Biochemist: Let's begin with the two sequences. The target is the DUF1659 domain-containing protein from Halalkalibacter oceani, possibly just one domain of it: MASKNPSTARLSLLLLEENEFGETSIRRSGYPVKIDAEVDALYDISIALSSLSSAPLVDIHLTEESSLA
The binder is a nanobody of 121 residues, numbered straight along the chain, and it starts as: QVQLQESGGGVVGPGGSLRLACAFSGRTDNIKIAAWFRQTPGEERDFVAAILWSDGLTSYGDFVEGRFTITRDNAKNTVNLQMNFLKPEDTADYYCAANERPGNRRRSAYWGQGTQVTVSS

Predicted starting complex, target first:
């Protein structure tokens, strides 16, 4: 009988950067988080973390990995 | 506005401990987040740790591996980084940062001047 065991969780903040020529690109900033954090807390810390950058936040991704055993 | 002052850096042997402090002054009522970053010459700043003001949720960079702890002291208006089991790779300038708002405004985060941590082998 197999089980699914959460092992890691990571927030990715996608930030819109613009160079001096007006060209845009997406910079990804990754932040490990604990696997049982509440979604509202994850959203709040993502918004707060984005405020440490001058680049606008475009999106927030949560990636979770699990092992099978 | 808000001023940040780091302290606690120094020289320590491998496996040693240091406690960094970031003291906030000025208009601190609206701080939403504080964080520590580190930088070695010629590299971009690496994320070390962050703490959310509202509920104390923390995040740590992958290289921390459970060795550092960020804490907040509301009464003293400080954010501290306890660093244990230090390695030579942890040698860097450590900067604290904070901001009041989400990044939907053109306001830069507040940064301190940095404090040097050196782990000699």
């Amino acid at each position: 009988m197999a089980s699914k065991n959460p092992s890691t969780a990571r927030l990715s903040l996608l930030l819109l950067e613009e160079n001096e020529f007006g060209e845009t690109s997406i910079r990804r900033s990754g932040y490990p988080v604990k696997i049982d954090a509440e979604v509202d807390a994850l959203y709040d810390i993502s918004i707060a973390l984005s405020s440490l950058s001058s680049a606008p936040l475009v999106d927030i991704h949560l990636t979770e990995e699990s092992s099978l055993a | 506005q808000v001023q940040l002052q780091e302290s606690g850096g120094g020289v320590v042997g491998p496996g040693g401990s240091l406690r960094l402090a970031c003291a906030f002054s000025g208009r601190t009522d609206n701080i939403k987040i504080a964080a520590w970053f580190r930088q070695t010459p010629g590299e971009e700043r690496d994320f070390v740790a962050a703490i959310l003001w509202s509920d104390g949720l923390t995040s740590y960079g992958d290289f921390v591996e459970g060795r550092f702890t960020i804490t907040r002291d509301n009464a003293k208006n400080t954010v501290n980084l306890q660093m244990n089991f230090l390695k030579p790779e942890d040698t860097a300038d450590y900067y604290c940062a904070a901001n009041e708002r989400p990044g939907n405004r053109r306001r830069s985060a507040y940064w301190g001047q940095g404090t040097q941590v050196t782990v000699s082998s």
Where on the target is the site?

Structural biologist: Mostly on its helices, at Ala41, Leu42, Asp44, Ile45, Ala48, Leu49, Ser51 and Leu52. Arg10, Tyr31 and Pro32 add strand residues, and Val33, Lys34 and Ala37 lie in loops. It is largely greasy, with a few polar and charged spots. Nobody has measured binding here: the structures and the effects of every swap are computed by a structure prediction model. For the starting nanobody, the model can't settle on a binding pose.

Biochemist: Take the third binding loop, CDR3, first, with proline in place of Glu100. Is that variant a stronger or weaker binder than the parent sequence?

Structural biologist: With no reliable pose, I can't say what Glu100 touches. The variant is predicted to be weaker, so the parent sequence stays. Proline gives no trustworthy pose either, so contacts can't explain the drop. Proline does stiffen a backbone, which may suit this loop badly.

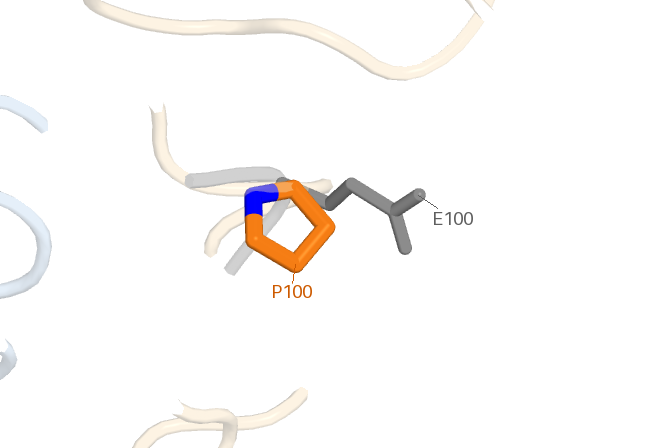
Proline (orange) in place of the binder's Glu100 (gray), with the old binder laid onto the new pose and no target residue (blue) close enough to be drawn. Only one of the repeated predictions is pictured each time, with dashes for its possible hydrogen bonds; the text counts only contacts that most of the models share.

Biochemist: Now CDR1, with leucine in place of Ile33. Does the binder hold onto the target any differently?

Structural biologist: Ile33's contacts are unknown for the same reason. Yes, the variant is predicted to hold on far better, and it becomes the parent sequence. A confident pose appears, with the binder's Leu33 packed against the target's Ile45, Ala48 and Leu49. Both side chains are greasy and similar in size, so the difference probably lies in shape, with leucine branching further from the backbone.

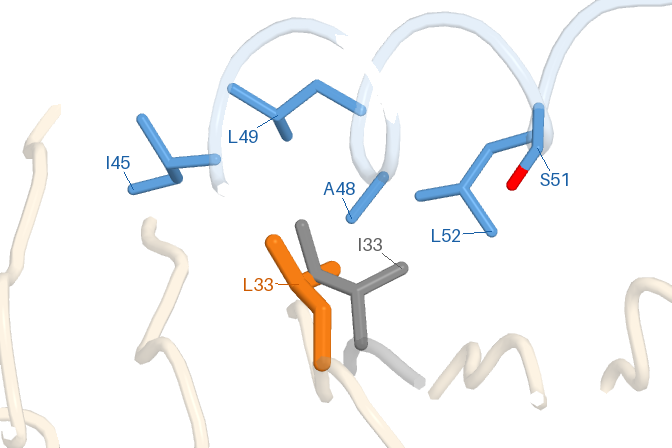
Leucine in place of the binder's Ile33, with the target's Ile45, Ala48, Leu49, Ser51 and Leu52.

Biochemist: Back in CDR3, the binder's Asn99 packs against the target's Ala48 and hydrogen-bonds with its Ser51. How does methionine in place of Asn99 look for binding?

Structural biologist: Poor: binding is predicted to deteriorate badly, and the parent sequence is kept. The confident pose is gone, so there are no new contacts to read. Methionine is greasy and can't replace asparagine's hydrogen bonding, a likely part of the problem.

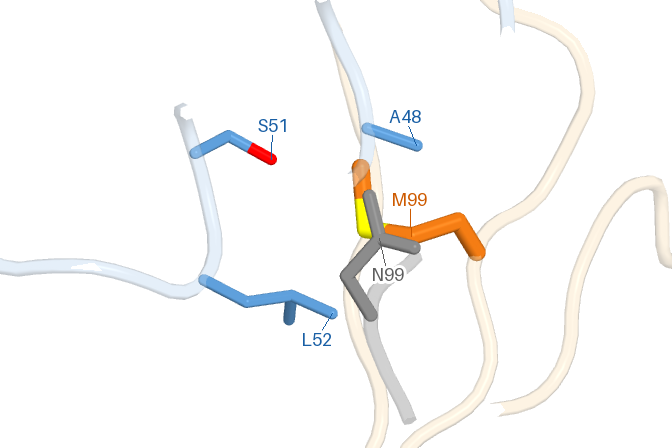
Methionine in place of the binder's Asn99, with the target's Ala48, Ser51 and Leu52.

Biochemist: Further along CDR3 there is threonine in place of Gly103. Stronger or weaker?

Structural biologist: Gly103 has no lasting contact with the target. The prediction is neither, about on par, and the parent sequence carries on unchanged. Threonine finds no lasting contact either, which fits a position that sits away from the interface.

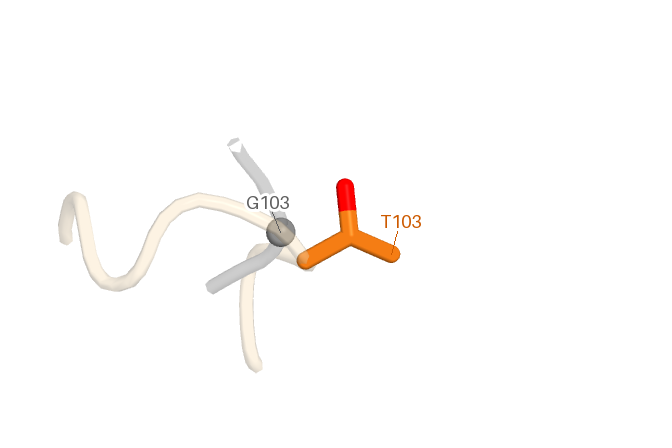
Threonine in place of the binder's Gly103, with no target residue close enough to be drawn.

Biochemist: In CDR2, the binder's Leu52 packs against the target's Ala41, Asp44 and Ile45. If we swap in alanine there, does the grip change?

Structural biologist: Yes, the variant is expected to lose hold by a wide margin, so Leu52 stays in the parent sequence. The model no longer finds a dependable pose. Alanine is probably too short to fill the space leucine occupies.

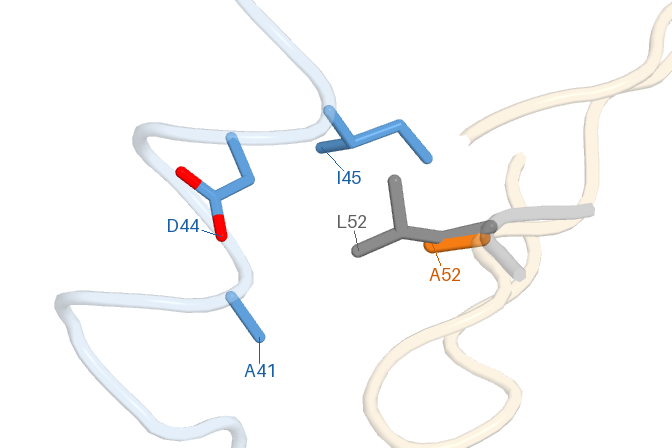
Alanine in place of the binder's Leu52, with the target's Ala41, Asp44 and Ile45.

Biochemist: And methionine in place of Leu52, which keeps the bulk and the grease?

Structural biologist: It looks poor, with binding predicted to weaken, though less drastically than with alanine. The parent sequence holds its place. Met52 still packs against the target's Asp44 and Ile45, but it trades Ala41 for Ala48. Nearby, the binder's Leu57 loses its packing against the target's Ala37 and Leu42. Methionine's longer, more flexible chain seems to fit less neatly.

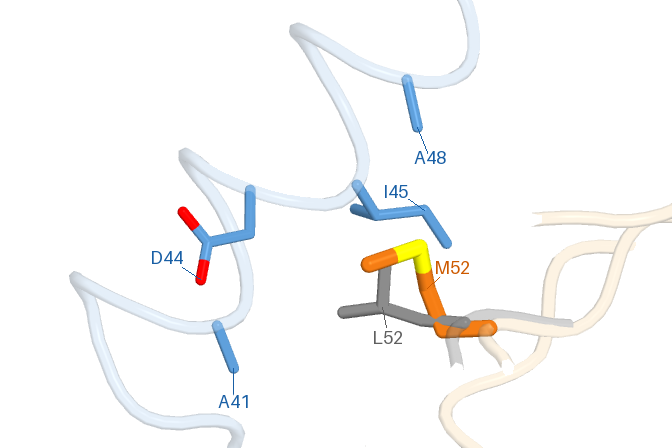
Methionine in place of the binder's Leu52, with the target's Ala41, Asp44, Ile45 and Ala48.

Biochemist: Also in CDR2, the side chain of the binder's Ser59 hydrogen-bonds to the backbone of the target's Pro32. Is the variant with phenylalanine in place of Ser59 stronger or weaker?

Structural biologist: Much weaker, by prediction, and the parent sequence remains as it was. No confident pose survives. Phenylalanine removes the small hydroxyl and adds a large ring, and either change could do the harm.

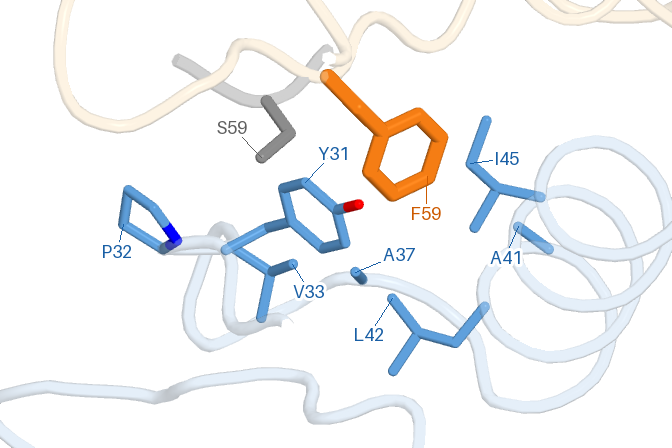
Phenylalanine in place of the binder's Ser59, with the target's Tyr31, Pro32, Val33, Ala37, Ala41, Leu42 and Ile45.

Biochemist: Return to the binder's Leu33, packed on the target's Ile45, Ala48 and Leu49. With alanine in its place, does the binder hold on any differently?

Structural biologist: Yes, it is predicted to lose hold severely, and the parent sequence keeps Leu33. The pose is no longer reliable. Alanine offers much less greasy surface, so this part of the helices is probably left poorly covered.

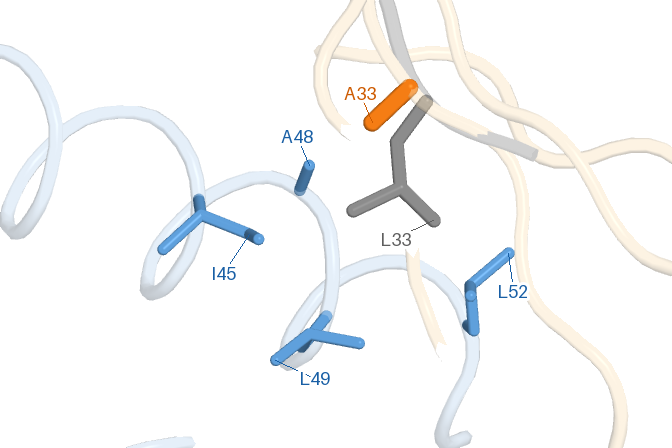
Alanine in place of the binder's Leu33, with the target's Ile45, Ala48, Leu49 and Leu52.

Biochemist: The binder's Thr58, in CDR2, only grazes the target's Pro32 and Val33. How does isoleucine look there?

Structural biologist: Promising: binding is predicted to improve, and this variant becomes the new parent sequence. Yet Ile58 makes the same glancing contact with Pro32 and Val33, so the listed contacts don't account for the gain. A greasier side chain beside those two residues may help a little.

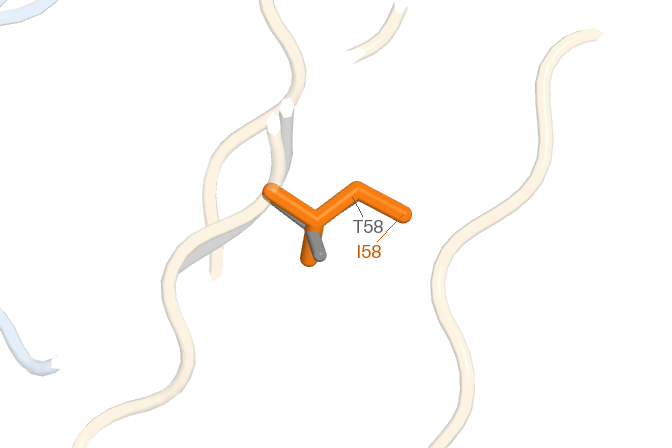
Isoleucine in place of the binder's Thr58, with no target residue close enough to be drawn.

Biochemist: What about serine in place of Ile58, given the same light touch on Pro32 and Val33? Stronger or weaker?

Structural biologist: Far weaker, the model says, so Ile58 stays. Ser58 still grazes the same two residues, and the binder's Asn99 even gains a side-chain hydrogen bond to the backbone of the target's Ala48. The contacts again fail to explain the result. Serine is smaller and more polar than isoleucine, which may matter here.

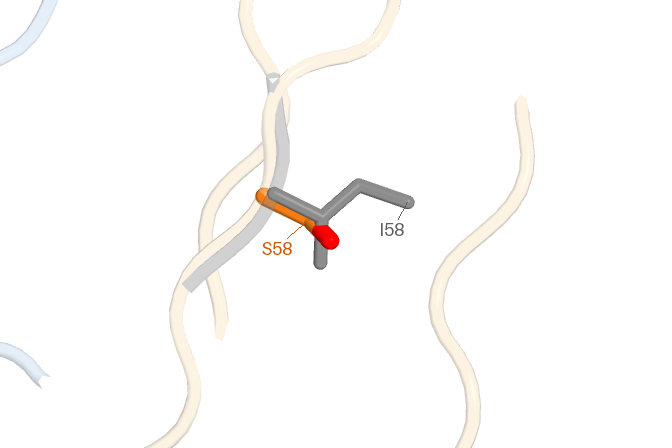
Serine in place of the binder's Ile58, with no target residue close enough to be drawn.

Biochemist: Let me repeat alanine in place of the binder's Leu52, now that Ile58 is present. Leu52 still packs on the target's Ala41, Asp44 and Ile45. Does the swap alter the hold?

Structural biologist: Yes, a large loss of hold is predicted again, and the parent sequence stands. As before, the confident pose disappears. Ile58 evidently doesn't make up for the missing bulk at position 52.

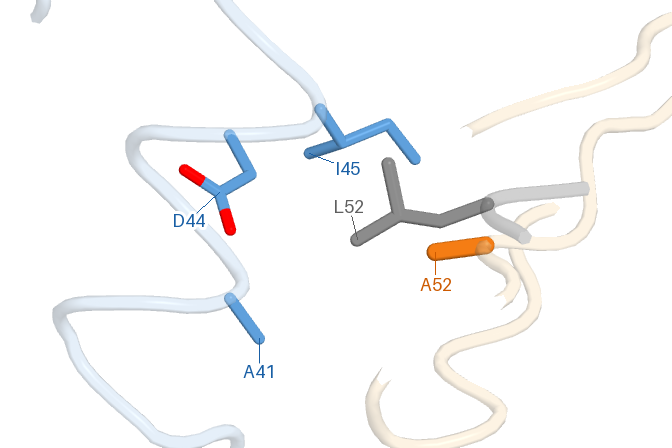
Alanine in place of the binder's Leu52 in the Ile58 background, with the target's Ala41, Asp44 and Ile45.

Biochemist: Then tryptophan in place of Ser59, whose side chain bonds to the backbone of the target's Pro32. How does it look?

Structural biologist: Poor, with a steep predicted drop in binding; the parent sequence keeps its serine. No trustworthy pose remains. Tryptophan, unlike phenylalanine, can still form a hydrogen bond, so sheer size looks like the more likely shared problem.

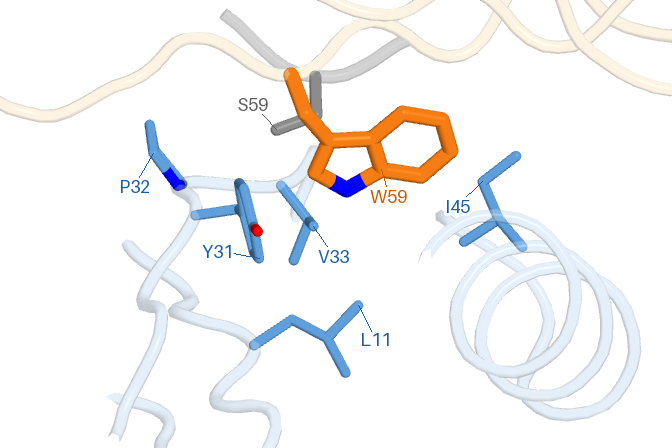
Tryptophan in place of the binder's Ser59, with the target's Leu11, Tyr31, Pro32, Val33 and Ile45.

Biochemist: Consider phenylalanine in place of the binder's Leu33, which covers Ile45, Ala48 and Leu49 of the target. Stronger or weaker?

Structural biologist: Neither; it is predicted to be about level, and Leu33 is retained. Phe33 keeps all three contacts and adds the target's Leu52. Elsewhere in the binder, Phe47 now packs on the target's Leu49, Trp111 packs on its Leu52, and Asn99 bonds to the backbone of its Ala48. Why these extras bring no gain isn't clear from the contacts, but a large greasy ring is evidently tolerated.

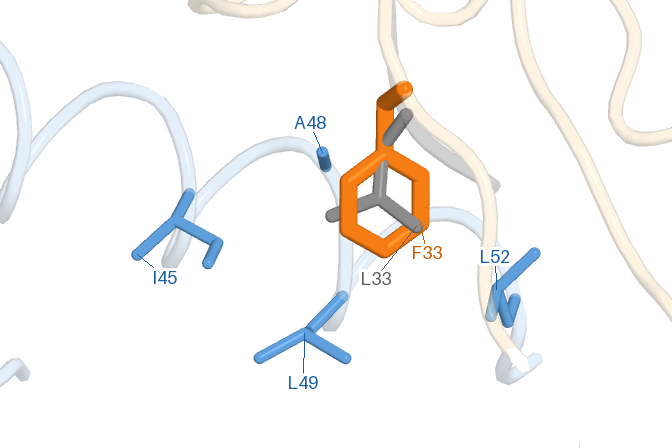
Phenylalanine in place of the binder's Leu33, with the target's Ile45, Ala48, Leu49 and Leu52.

Biochemist: In CDR3, the binder's Ser108 has no lasting contact with the target. With tyrosine there, does the binder hold on differently?

Structural biologist: Yes, it is predicted to lose hold heavily, and the parent sequence is unchanged. Tyr108 makes no lasting contact either, so the contact list offers no explanation. Tyrosine is much bulkier, and crowding is a reasonable guess.

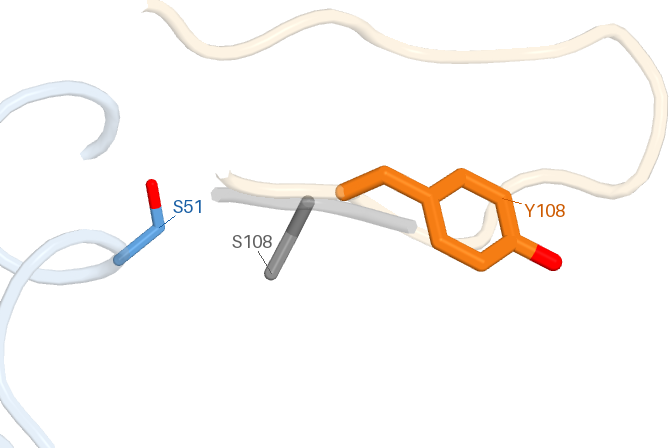
Tyrosine in place of the binder's Ser108, with the target's Ser51.

Biochemist: And serine in place of the binder's Asn99, which packs on the target's Ala48 and bonds with its Ser51?

Structural biologist: Promising: the model expects better binding, and this variant becomes the parent sequence. Ser99 keeps both contacts, and its side chain also hydrogen-bonds to the backbone of Ala48. A small polar side chain seems to suit this spot. The extra bond may help, but Asn99 formed it in two earlier variants that brought no improvement, so it can't be the whole story.

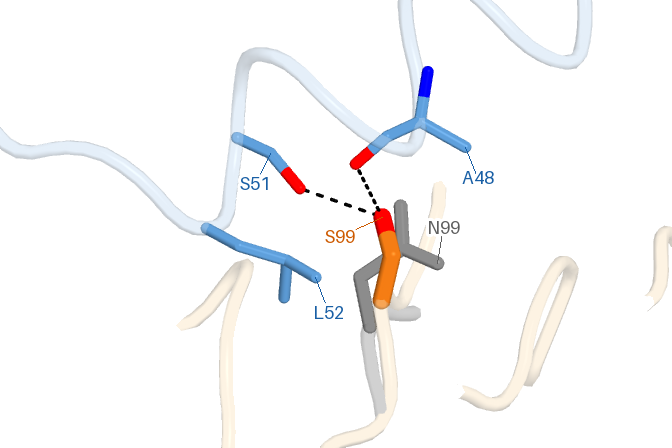
Serine in place of the binder's Asn99, with the target's Ala48, Ser51 and Leu52.

Biochemist: Now glycine in place of the binder's Ser108, which at most brushes the target's Ser51. Stronger or weaker?

Structural biologist: Neither, according to the prediction, so the parent sequence keeps Ser108. Gly108 brushes Ser51 in the same way. The serine side chain apparently contributes little.

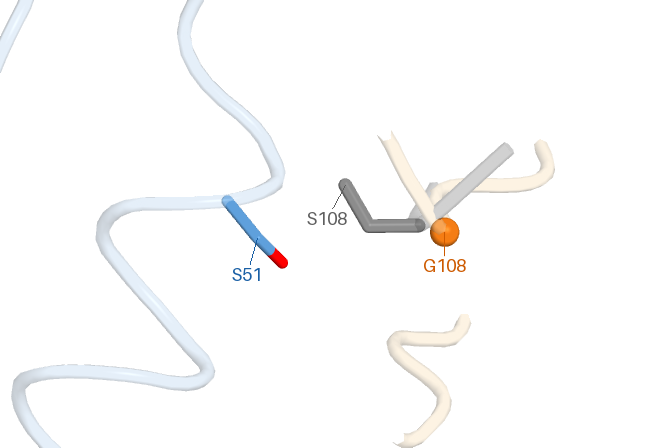
Glycine in place of the binder's Ser108, with the target's Ser51.

Biochemist: So which design is the overall best?

Structural biologist: The parent sequence as it now stands, with Leu33, Ile58 and Ser99. It is predicted to bind far better than the starting nanobody, and its pose is confident: QVQLQESGGGVVGPGGSLRLACAFSGRTDNIKLAAWFRQTPGEERDFVAAILWSDGLISYGDFVEGRFTITRDNAKNTVNLQMNFLKPEDTADYYCAASERPGNRRRSAYWGQGTQVTVSS

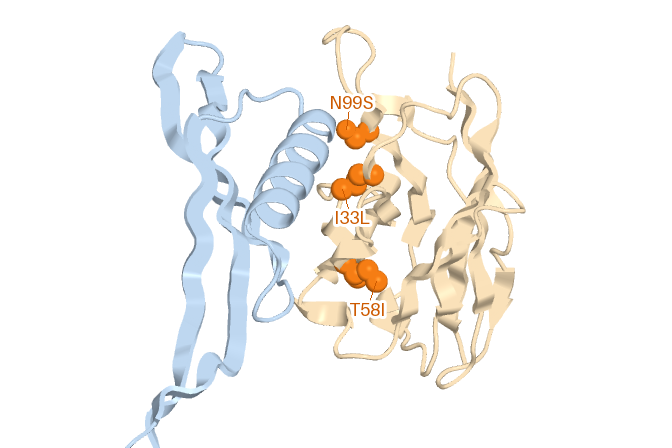
The whole final complex, with the target in pale blue, the binder in pale orange and the side chains that differ from the start as orange spheres.

Biochemist: What does this target want from a binder?

Structural biologist: Above all, the predictions favor well-shaped greasy side chains against its helices. At position 33, leucine or phenylalanine serves, while alanine is too small and isoleucine fares far worse than leucine. Position 52 favors leucine over both alanine and methionine. The binder's Leu57 covers the target's Lys34, Ala37, Ala41, Leu42 and Ile45, while Phe37, Ala97 and Ala109 pack around its Leu52, and Phe47 packs on its Tyr31. None of those five was varied, so their importance is inferred from contacts alone.

Biochemist: And the polar positions?

Structural biologist: Position 99 favors a small polar residue, serine over asparagine, near the target's Ala48 and Ser51; greasy methionine is best avoided. Position 59 favors serine beside Pro32, not a large ring. The binder's Asp62 forms a salt bridge with the target's Arg10, which argues for keeping a negative charge there, though that is untested too.

Biochemist: What about the edges?

Structural biologist: Position 58 favors isoleucine over threonine, and threonine over serine, for reasons the contacts don't show. Position 108 accepts serine or glycine but not bulky tyrosine. Proline at 100 is best avoided, though that was judged only in the starting nanobody, without a reliable pose. Position 103 seems indifferent to glycine or threonine.